Target, a cyanophage baseplate Pam3 plug gp18 domain-containing protein from Enterobacterales (possibly a single domain of it): MITIGLQSGLADQTSELAIGSETMTLRVKWNQRFNFWSLSLYDRESSIIIGGIRMVRDAPLLQNLRVPNIDGEFIFIRQFGDKAEADFNSLGNDFVLVYITREEINAVIS

Starting binder, a 124-residue nanobody: QVQLVESGGSLVQPGGSLRLSCAASGRTRGLVTMGWFRQAPGKEREFVAAINLDLGTTNYADSAKGRFTLSRDNTKNTVYLQMNSLKPDDTAVYYCAAPVINFRPPGKLGIYYWGQGTQVTVSS

Computed backbone of the complex, before any changes:
Amino acid sequence: MITIGLQSGLADQTSELAIGSETMTLRVKWNQRFNFWSLSLYDRESSIIIGGIRMVRDAPLLQNLRVPNIDGEFIFIRQFGDKAEADFNSLGNDFVLVYITREEINAVIS
Amino acid sequence: QVQLVESGGSLVQPGGSLRLSCAASGRTRGLVTMGWFRQAPGKEREFVAAINLDLGTTNYADSAKGRFTLSRDNTKNTVYLQMNSLKPDDTAVYYCAAPVINFRPPGKLGIYYWGQGTQVTVSS
């Protein structure tokens, strides 16, 4: 299980992740018009795998997506505070993004 | 499935110091963050400090900044709150808390595992 090191105060940022045997680029972007954070994934060749899904807290972000070469899930959780949803300044502070494998998920829910 | 046990609450004089501990046991693989909240008589529970167990990053409420220091021992799944320069306003029950990774249909958001609390009293 990996916490994604996201910086507060950046409207658009990328991180590289090793997921299984794949290296992927994760992009987290603020939608200023509708006030939410979005997540995109790109492969090694910068081709899009997942385009701009909304980062809803406490829910599996890939839940209904059949993504090749990803056997796991992204979870957006509130690590402290009482804000209902993440705003521009609470990313990486009050709210964090975690990647968890399918095997780890099964261990948590059993 | 996770149990949090606080210790170290005591009576201290103003200006004194105290160290609280919180140990996590059970299914700790899903823990991301551990932190402290407090509740004074007649007040709502308020955030004090939290530490991310993976990154080691800390966050403090304004009332705690400069006086309180949060640290971790990942080998024991334990966090420590060092409280210095204590004031009567710091009198409260201090609760250890950890957020839940929720993979079930939730109905309820922001559910934390909570300890039973440890009393801190600052009085002359």
């Amino acid at each position: 299980m990996i916490t994604i090191g996201l910086q507060s105060g950046l409207a658009d940022q990328t991180s590289e992740l090793a997921i299984g045997s794949e290296t992927m680029t994760l992009r987290v972007k603020w939608n200023q018009r509708f006030n939410f954070w979005s997540l995109s994934l790109y492969d090694r060749e910068s081709s899009i795998i997942i385009g701009g899904i909304r980062m809803v807290r406490d829910a599996p972000l890939l839940q209904n997506l059949r993504v090749p070469n990803i056997d796991g899930e992204f979870i957006f959780i509130r690590q402290f505070g009482d804000k209902a949803e993440a705003d521009f300044n609470s990313l990486g502070n009050d709210f964090v993004l975690v990647y968890i494998t399918r095997e780890e998920i099964n261990a948590v829910i059993s | 499935q996770v149990q949090l046990v606080e210790s170290g609450g005591s009576l201290v004089q103003p200006g004194g110091s105290l160290r609280l501990s919180c140990a996590a046991s059970g299914r700790t693989r899903g823990l991301v963050t551990m932190g402290w909240f407090r509740q004074a008589p007649g007040k709502e529970r308020e955030f004090v400090a939290a530490i991310n167990l993976d990154l080691g990053t800390t966050n403090y409420a304004d009332s705690a900044k400069g006086r309180f220091t949060l640290s971790r021992d990942n080998t024991k799944n334990t966090v420590y709150l060092q409280m210095n320069s204590l004031k009567p306003d710091d009198t409260a029950v201090y609760y250890c808390a950890a957020p839940v990774i929720n993979f079930r249909p939730p109905g309820k958001l922001g559910i934390y595992y909570w300890g039973q609390g440890t009393q801190v009293t600052v009085s002359s």

The site combined target strands (Thr3, Ile75, Ile77, Arg78, Val96, Val98, Ile100), a helix (Glu104, Ile105, Ala107 to Ile109) and loops (Met1, Gly5, Asp58 to Pro60, Gln79 to Gly81). Numbering is sequential along each chain rather than by an antibody scheme.

All structures and binding outcomes here were computed, not measured. Each step edited the parent sequence, meaning the best design so far, and edits were kept only if they improved on it.

## Step 1: L55Y

Binder Leu55, in CDR2, rested against target Thr3. The L55Y variant was predicted to bind worse than the parent sequence. No reliable pose emerged, so the reason is a guess: the larger ring may have fitted poorly against the strand.

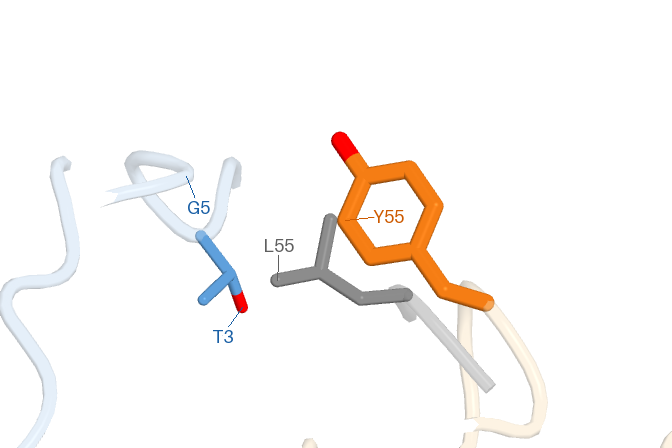
L55Y laid onto the parent's pose near Thr3 and Gly5, with the old side chain gray, the new one orange and target residues blue. Here and below, any dashes link polar atoms that lie close in one sampled model; the text goes by what most predictions agree on, which may be fewer bonds.

## Step 2: N52F+D54F

In CDR2, Asn52 hydrogen-bonded to target Gln79, while Asp54 bonded to both the side chain and backbone of target Thr3. Per the model, N52F+D54F probably impaired recognition severely. The complex could not be placed with confidence. Phenylalanine side chains cannot make those bonds, a plausible cost at either position.

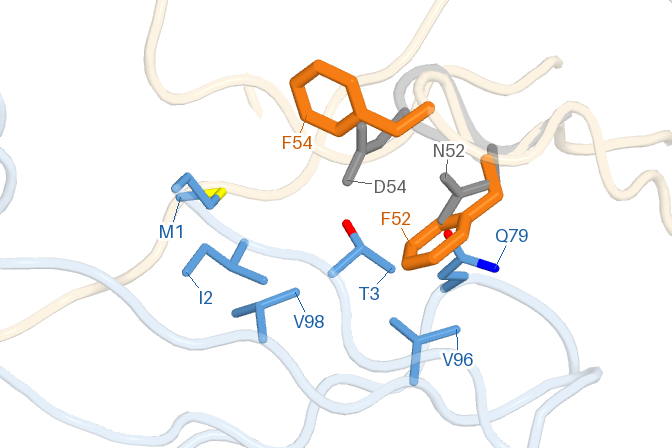
N52F+D54F with target residues including Thr3 and Gln79.

## Step 3: I101A+Y112R

In CDR3, Ile101 lay against target Met1 and Ile75, and Tyr112 grazed the stretch from Arg78 to Gly81. Predicted affinity for I101A+Y112R was lower than the parent's. The pose was uncertain. Alanine may have given up hydrophobic contact, or arginine may have been unwelcome near target Arg78.

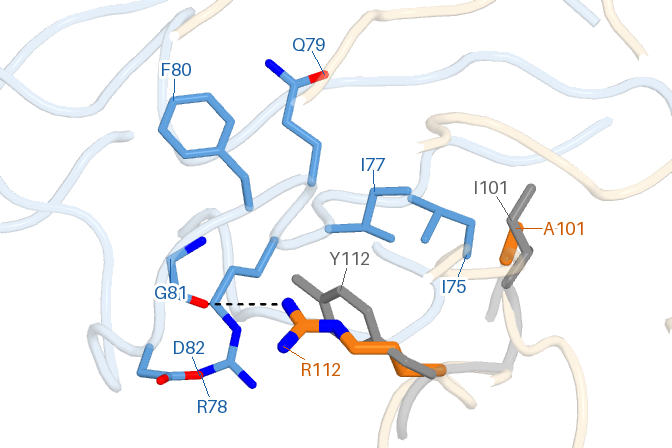
I101A+Y112R with target Ile75, Ile77 and Arg78 to Asp82.

## Step 4: L55E+G110E

Leu55 touched target Thr3, and the backbone of CDR3 Gly110 hydrogen-bonded to target Asp58. Modelled binding of L55E+G110E was much weaker than the parent's. There was no trustworthy pose to inspect. A glutamate near Asp58 could be repelled, but losing the leucine could also account for the drop.

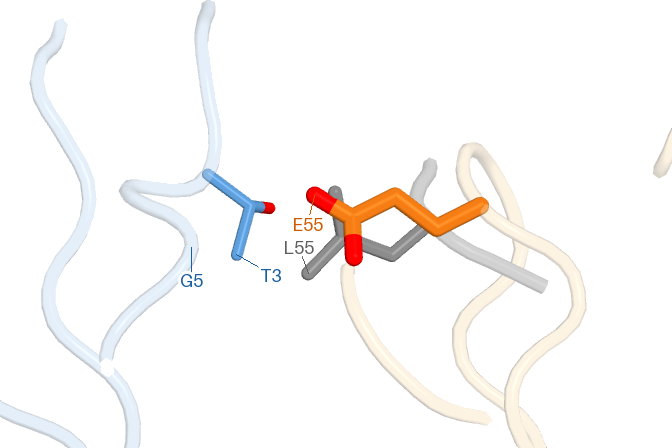
L55E laid onto the parent's pose beside target Thr3 and Gly5.

## Step 5: L55T

This edit put a small, polar side chain in place of the leucine lying on target Thr3. L55T was expected to perform far worse than the parent sequence. It gave no dependable pose. Since both tyrosine and threonine lost ground as single edits, leucine's particular size and nonpolar shape seemed to matter.

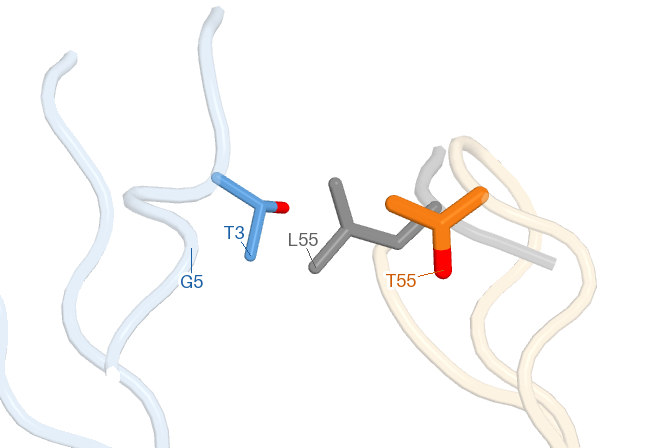
L55T laid onto the parent's pose beside target Thr3 and Gly5.

## Step 6: R27Q+T33L+P99G

In CDR1, Arg27 hydrogen-bonded to the backbone of target Ser110, and Thr33 to Gln79. CDR3 Pro99 also leaned on Gln79. The R27Q+T33L+P99G variant was predicted to bind far better and became the parent sequence.

The pose shifted. Leu33 covered target Gln79 and Phe80, Gln27 only brushed the helix, and Gly99 made no lasting contact. Binder Asn52, Lys108 and Leu109 settled against Gln79, Asp58 and Ile77 respectively, while Phe47 and Ala50 left Phe80 and Phe103 left Ile109. Leucine may have suited the aromatic Phe80, and glycine may have let CDR3 resettle, but no edit could be credited alone.

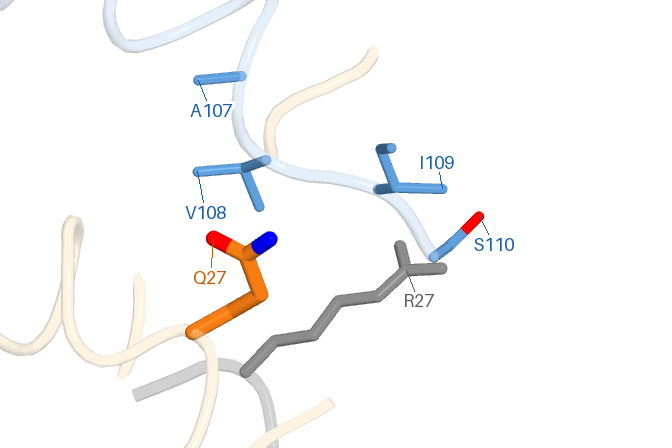
R27Q with target Ala107 to Ser110.

## Step 7: I111Y

CDR3 Ile111 had no persistent contact with the target. Per the model, I111Y probably enhanced recognition, and it was carried forward. Tyr111 made no persistent contact either. Binder Ile101 gained target Ile75, and Val32 lost Ile77. These contacts did not explain the gain, though an indirect effect on loop shape was possible.

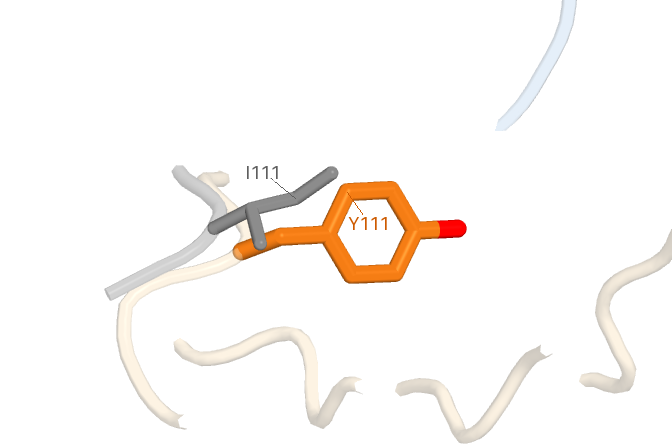
I111Y, with no target residue close enough to draw.

## Step 8: L55G+P106L

Leu55 sat on target Thr3, and CDR3 Pro106 on target Pro60. Computed affinity for L55G+P106L fell far below the parent's. The model found no convincing pose. Glycine removed a side chain that had already proved hard to replace, and losing proline may have loosened CDR3 as well.

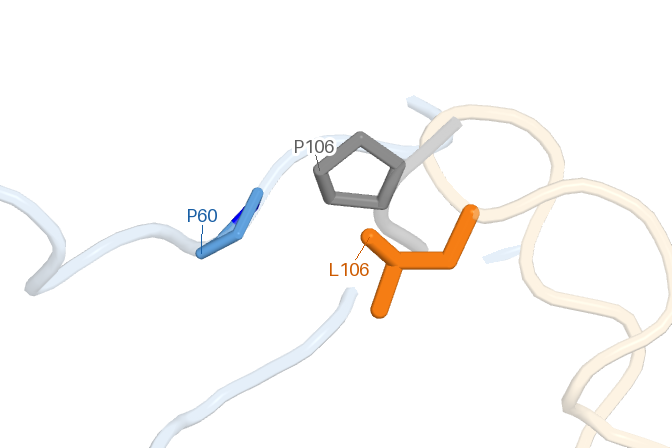
P106L beside target Pro60.

## Step 9: L33Y+G107Y

Leu33 covered target Gln79 and Phe80, while CDR3 Gly107 skimmed Asp58, Ala59, Ile75 and Ile77. Modelled binding of L33Y+G107Y was much weaker than the parent's. Yet Tyr33 kept both partners, Tyr107 reached Pro60 and Ile75, and binder Leu55 gained Gly5. The contacts offered no explanation, although either ring might have strained the fit.

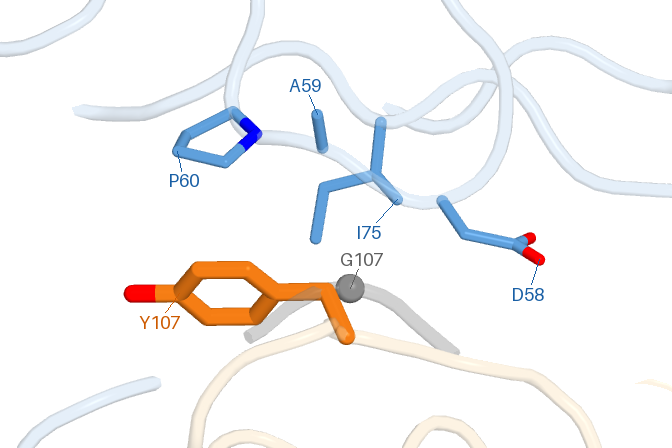
G107Y with target Asp58, Ala59, Pro60 and Ile75.

## Step 10: V32L+N52A+N59Q

CDR1 Val32 touched target Met1. In CDR2, Asn52 hydrogen-bonded to Gln79 and Asn59 lay against Phe80. V32L+N52A+N59Q was expected to perform far worse than the parent sequence.

The nanobody took a different pose, with Leu32 on target Ile75, Ala52 faintly touching the helix, and Gln59 meeting Ile109 and bonding to Ser110. Losing the Asn52 bond may have helped release CDR2 from the Gln79 loop, but that edit was not tested alone.

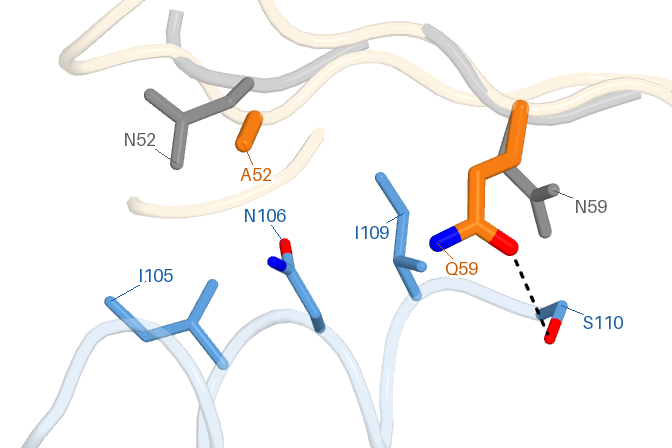
N52A+N59Q, with the old binder laid onto the new pose, near target Ile105, Asn106, Ile109 and Ser110.

## Step 11: I101T

Ile101 nestled among target Ile75, Ile77 and Val98. The I101T variant was predicted to bind far worse. Thr101 kept only slight contact with the isoleucines, the pose shifted, and binder Asn52 and Leu109 no longer lay snugly against Gln79. Threonine is branched like isoleucine but smaller and polar, so this hydrophobic patch apparently needed more nonpolar bulk, as step 3 had also suggested.

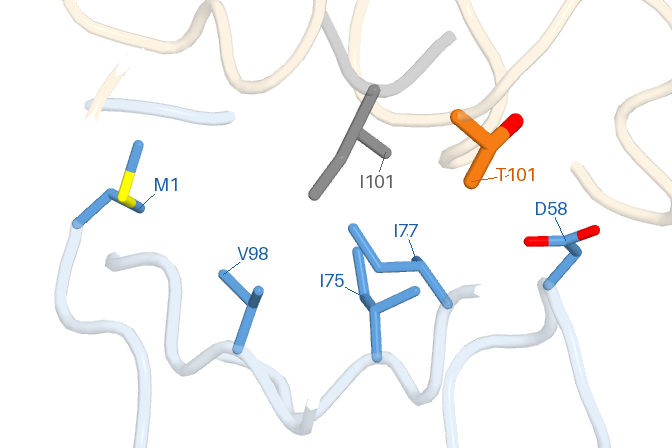
I101T among target Met1, Asp58, Ile75, Ile77 and Val98.

## Step 12: R29L+G107Y

CDR1 Arg29 only grazed target Met1 and Glu104, and Gly107 was still loosely placed near Asp58, Ala59, Ile75 and Ile77. Per the model, R29L+G107Y probably enhanced recognition, making it the new parent sequence.

Leu29 lay against Glu104 and Val108 on the target helix. Tyr107 covered Ala59, Pro60 and Ile75, and made a backbone-to-backbone hydrogen bond with Asp58. The added nonpolar contact may have outweighed the losses: Val32 left Met1, Asn52 loosened against Gln79, and Asp54 lost its bond to the Thr3 backbone. Neither edit was isolated, but Tyr33 now looked the likelier problem in step 9.

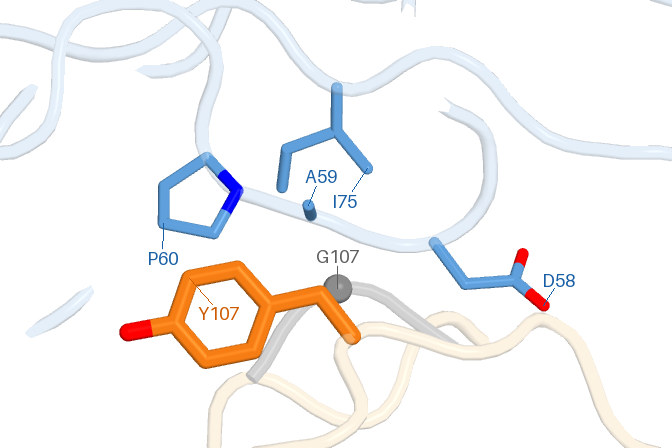
G107Y with target Asp58, Ala59, Pro60 and Ile75.

## Step 13: L31I+T58A

CDR1 Leu31 was at the fringe of target Met1, and CDR2 Thr58 at the fringe of Phe80. Predicted affinity for L31I+T58A was similar to the parent's, so neither edit was kept. Both new residues stayed peripheral, which probably explained the tolerance. Binder Asp54 regained its bond to the Thr3 backbone without evident benefit.

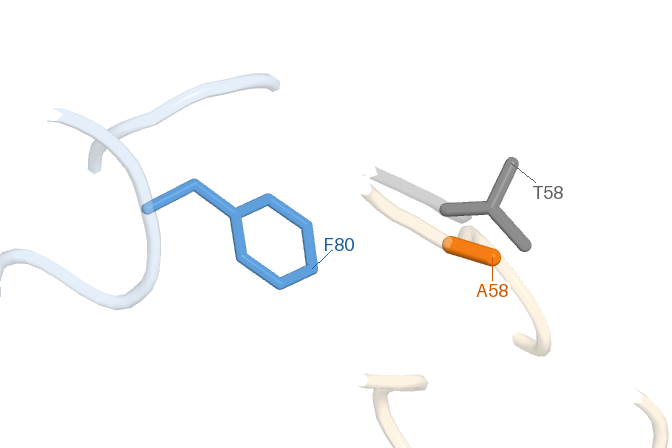
T58A near target Phe80.

## Step 14: L33F+F103L+Y107F

Leu33 touched target Gln79 and Phe80, CDR3 Phe103 spanned Ile75, Ile100, Ile105 and Val108, and Tyr107 lay along the Asp58 loop and Ile75. Modelled binding of L33F+F103L+Y107F was much weaker than the parent's.

Phe33 kept its partners, but Leu103 held only Val108. Phe107 stayed on the loop while losing Ile75 and the backbone bond. Contacts regained by binder Ala50, Asn52 and Asp54 did not compensate. Leucine probably could not bridge strands and helix as the ring had, though the other edits may have contributed.

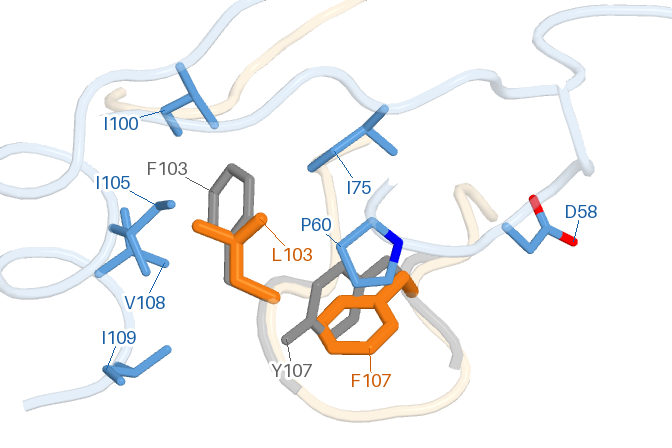
F103L+Y107F with target Asp58, Pro60, Ile75, Ile100, Ile105, Val108 and Ile109.

## Step 15: L55N+N59V+Y107N

Leu55 met target Thr3, Asn59 met Phe80, and Tyr107 covered Ala59, Pro60 and Ile75. L55N+N59V+Y107N was expected to perform far worse than the parent sequence. Its placement was unreliable. Small, polar asparagines at 55 and 107 plausibly surrendered nonpolar contact, while the effect of Val59 remained unknown.

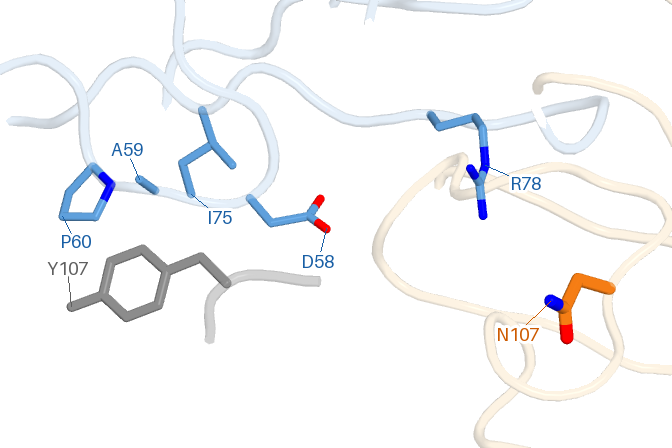
Y107N laid onto the parent's pose near target Asp58 to Pro60, Ile75 and Arg78.

## Step 16: L29M

Leu29 rested on Glu104 and Val108 of the target helix. The L29M variant was predicted to bind about as well, and leucine stayed. Met29 kept both contacts and also reached Ile100. Either flexible, nonpolar side chain seemed adequate here, with no clear reward for the extra reach.

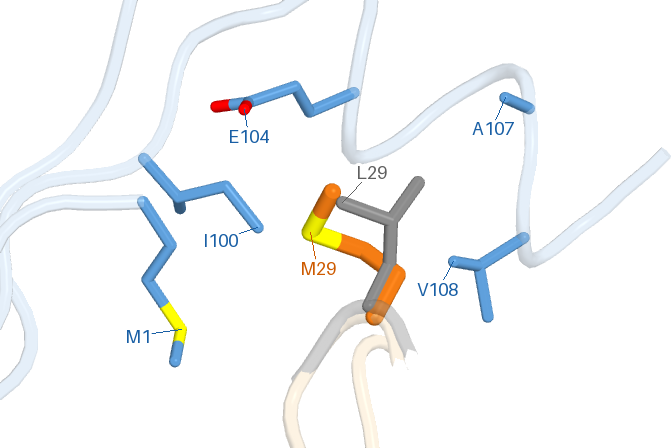
L29M with target Met1, Ile100, Glu104, Ala107 and Val108.

## Step 17: G30S+T58A

CDR1 Gly30 brushed target Met1, and Thr58 brushed Phe80. Per the model, G30S+T58A probably left recognition intact, and the parent sequence was retained. Ser30 reached target Val108, Ala58 remained marginal, and Asp54 recovered its bond to the Thr3 backbone. Meanwhile Leu29 lost Glu104 and Tyr107 lost its bond to Asp58, so gains and losses may have cancelled.

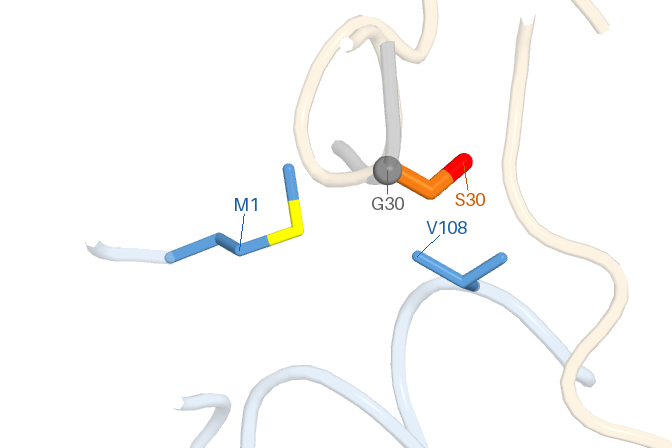
G30S with target Met1 and Val108.

## Step 18: N52V+F103I+Y107H

Asn52 hydrogen-bonded to target Gln79, Phe103 bridged the hydrophobic strands and helix, and Tyr107 lay over the Asp58 loop. Computed affinity for N52V+F103I+Y107H was far lower than the parent's. No pose was well supported. Valine could not supply the hydrogen bond, and both CDR3 replacements were smaller, so any of the edits could have hurt.

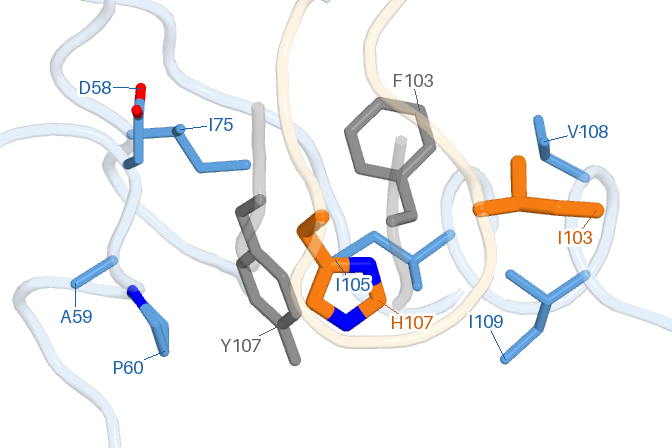
F103I+Y107H laid onto the parent's pose near target Asp58 to Pro60, Ile75, Ile105, Val108 and Ile109.

## Step 19: L33E

Leu33 lay across target Gln79 and Phe80. Modelled binding of L33E was much weaker than the parent's. Glu33 hydrogen-bonded to Gln79 but lost Phe80. Binder Asn52 drew closer to Gln79, and Tyr107 lost its backbone bond to Asp58. The new bond probably could not repay the lost nonpolar contact and the cost of partly burying a charge.

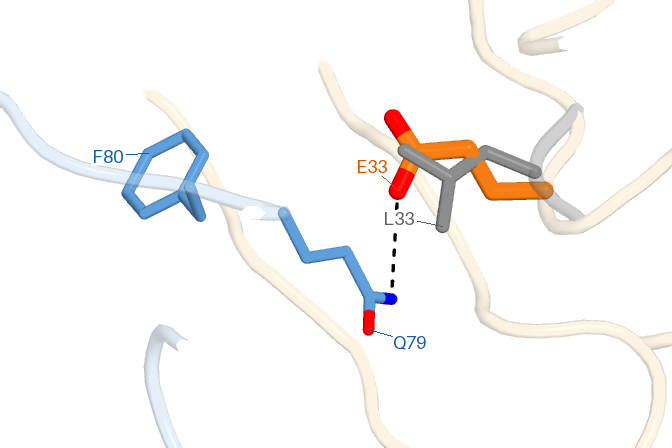
L33E with target Gln79 and Phe80.

## What this target wants from a binder

The best design came from step 12 and carried R27Q+R29L+T33L+P99G+G107Y+I111Y. It had a confidently modelled interface and was predicted to bind far better than the start.

Final sequence: QVQLVESGGSLVQPGGSLRLSCAASGQTLGLVLMGWFRQAPGKEREFVAAINLDLGTTNYADSAKGRFTLSRDNTKNTVYLQMNSLKPDDTAVYYCAAGVINFRPPYKLGYYYWGQGTQVTVSS

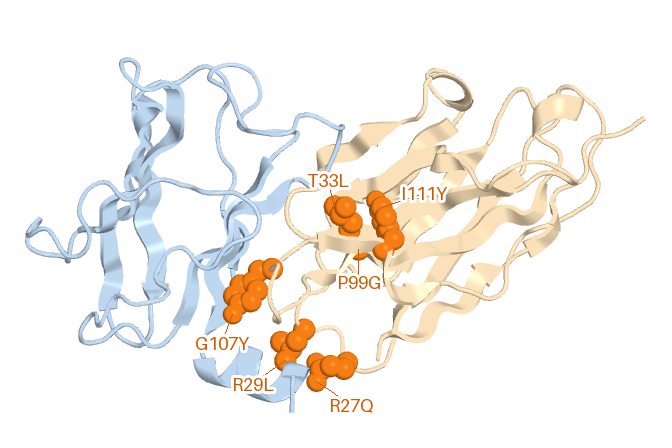
The final complex, with the target pale blue, the binder pale orange and side chains that differ from the start as orange spheres.

The predictions favored substantial hydrophobic side chains in CDR3: Ile101 on target Ile77 and Val98, Phe103 between Ile75, Ile100 and the helix, and Tyr107 over Ala59, Pro60 and Ile75. Only position 101 was tested alone. Binder Arg104, Lys108 and Leu109 added contacts with Ile109, Asp58 and Ile77 respectively, but were never varied. Tyr111 helped without a steady contact of its own.

Elsewhere, the predictions favored medium-sized aliphatic residues: leucine at 33 against target Gln79 and Phe80, leucine at 55 against Thr3, and leucine or methionine at 29 against the helix. They also supported keeping polar partners in CDR2, where Asn52 and Thr57 bonded to Gln79 and Asp54 to Thr3, though none was edited alone. Binder positions 30, 31 and 58 tolerated the modest changes tried.

The edits to avoid, on these predictions, were replacing Leu55, shrinking Ile101 or making it polar, and putting glutamate at 33. Rings at 33, smaller residues at 103 and replacements for Asn52 also looked unfavorable, although they appeared only in combinations.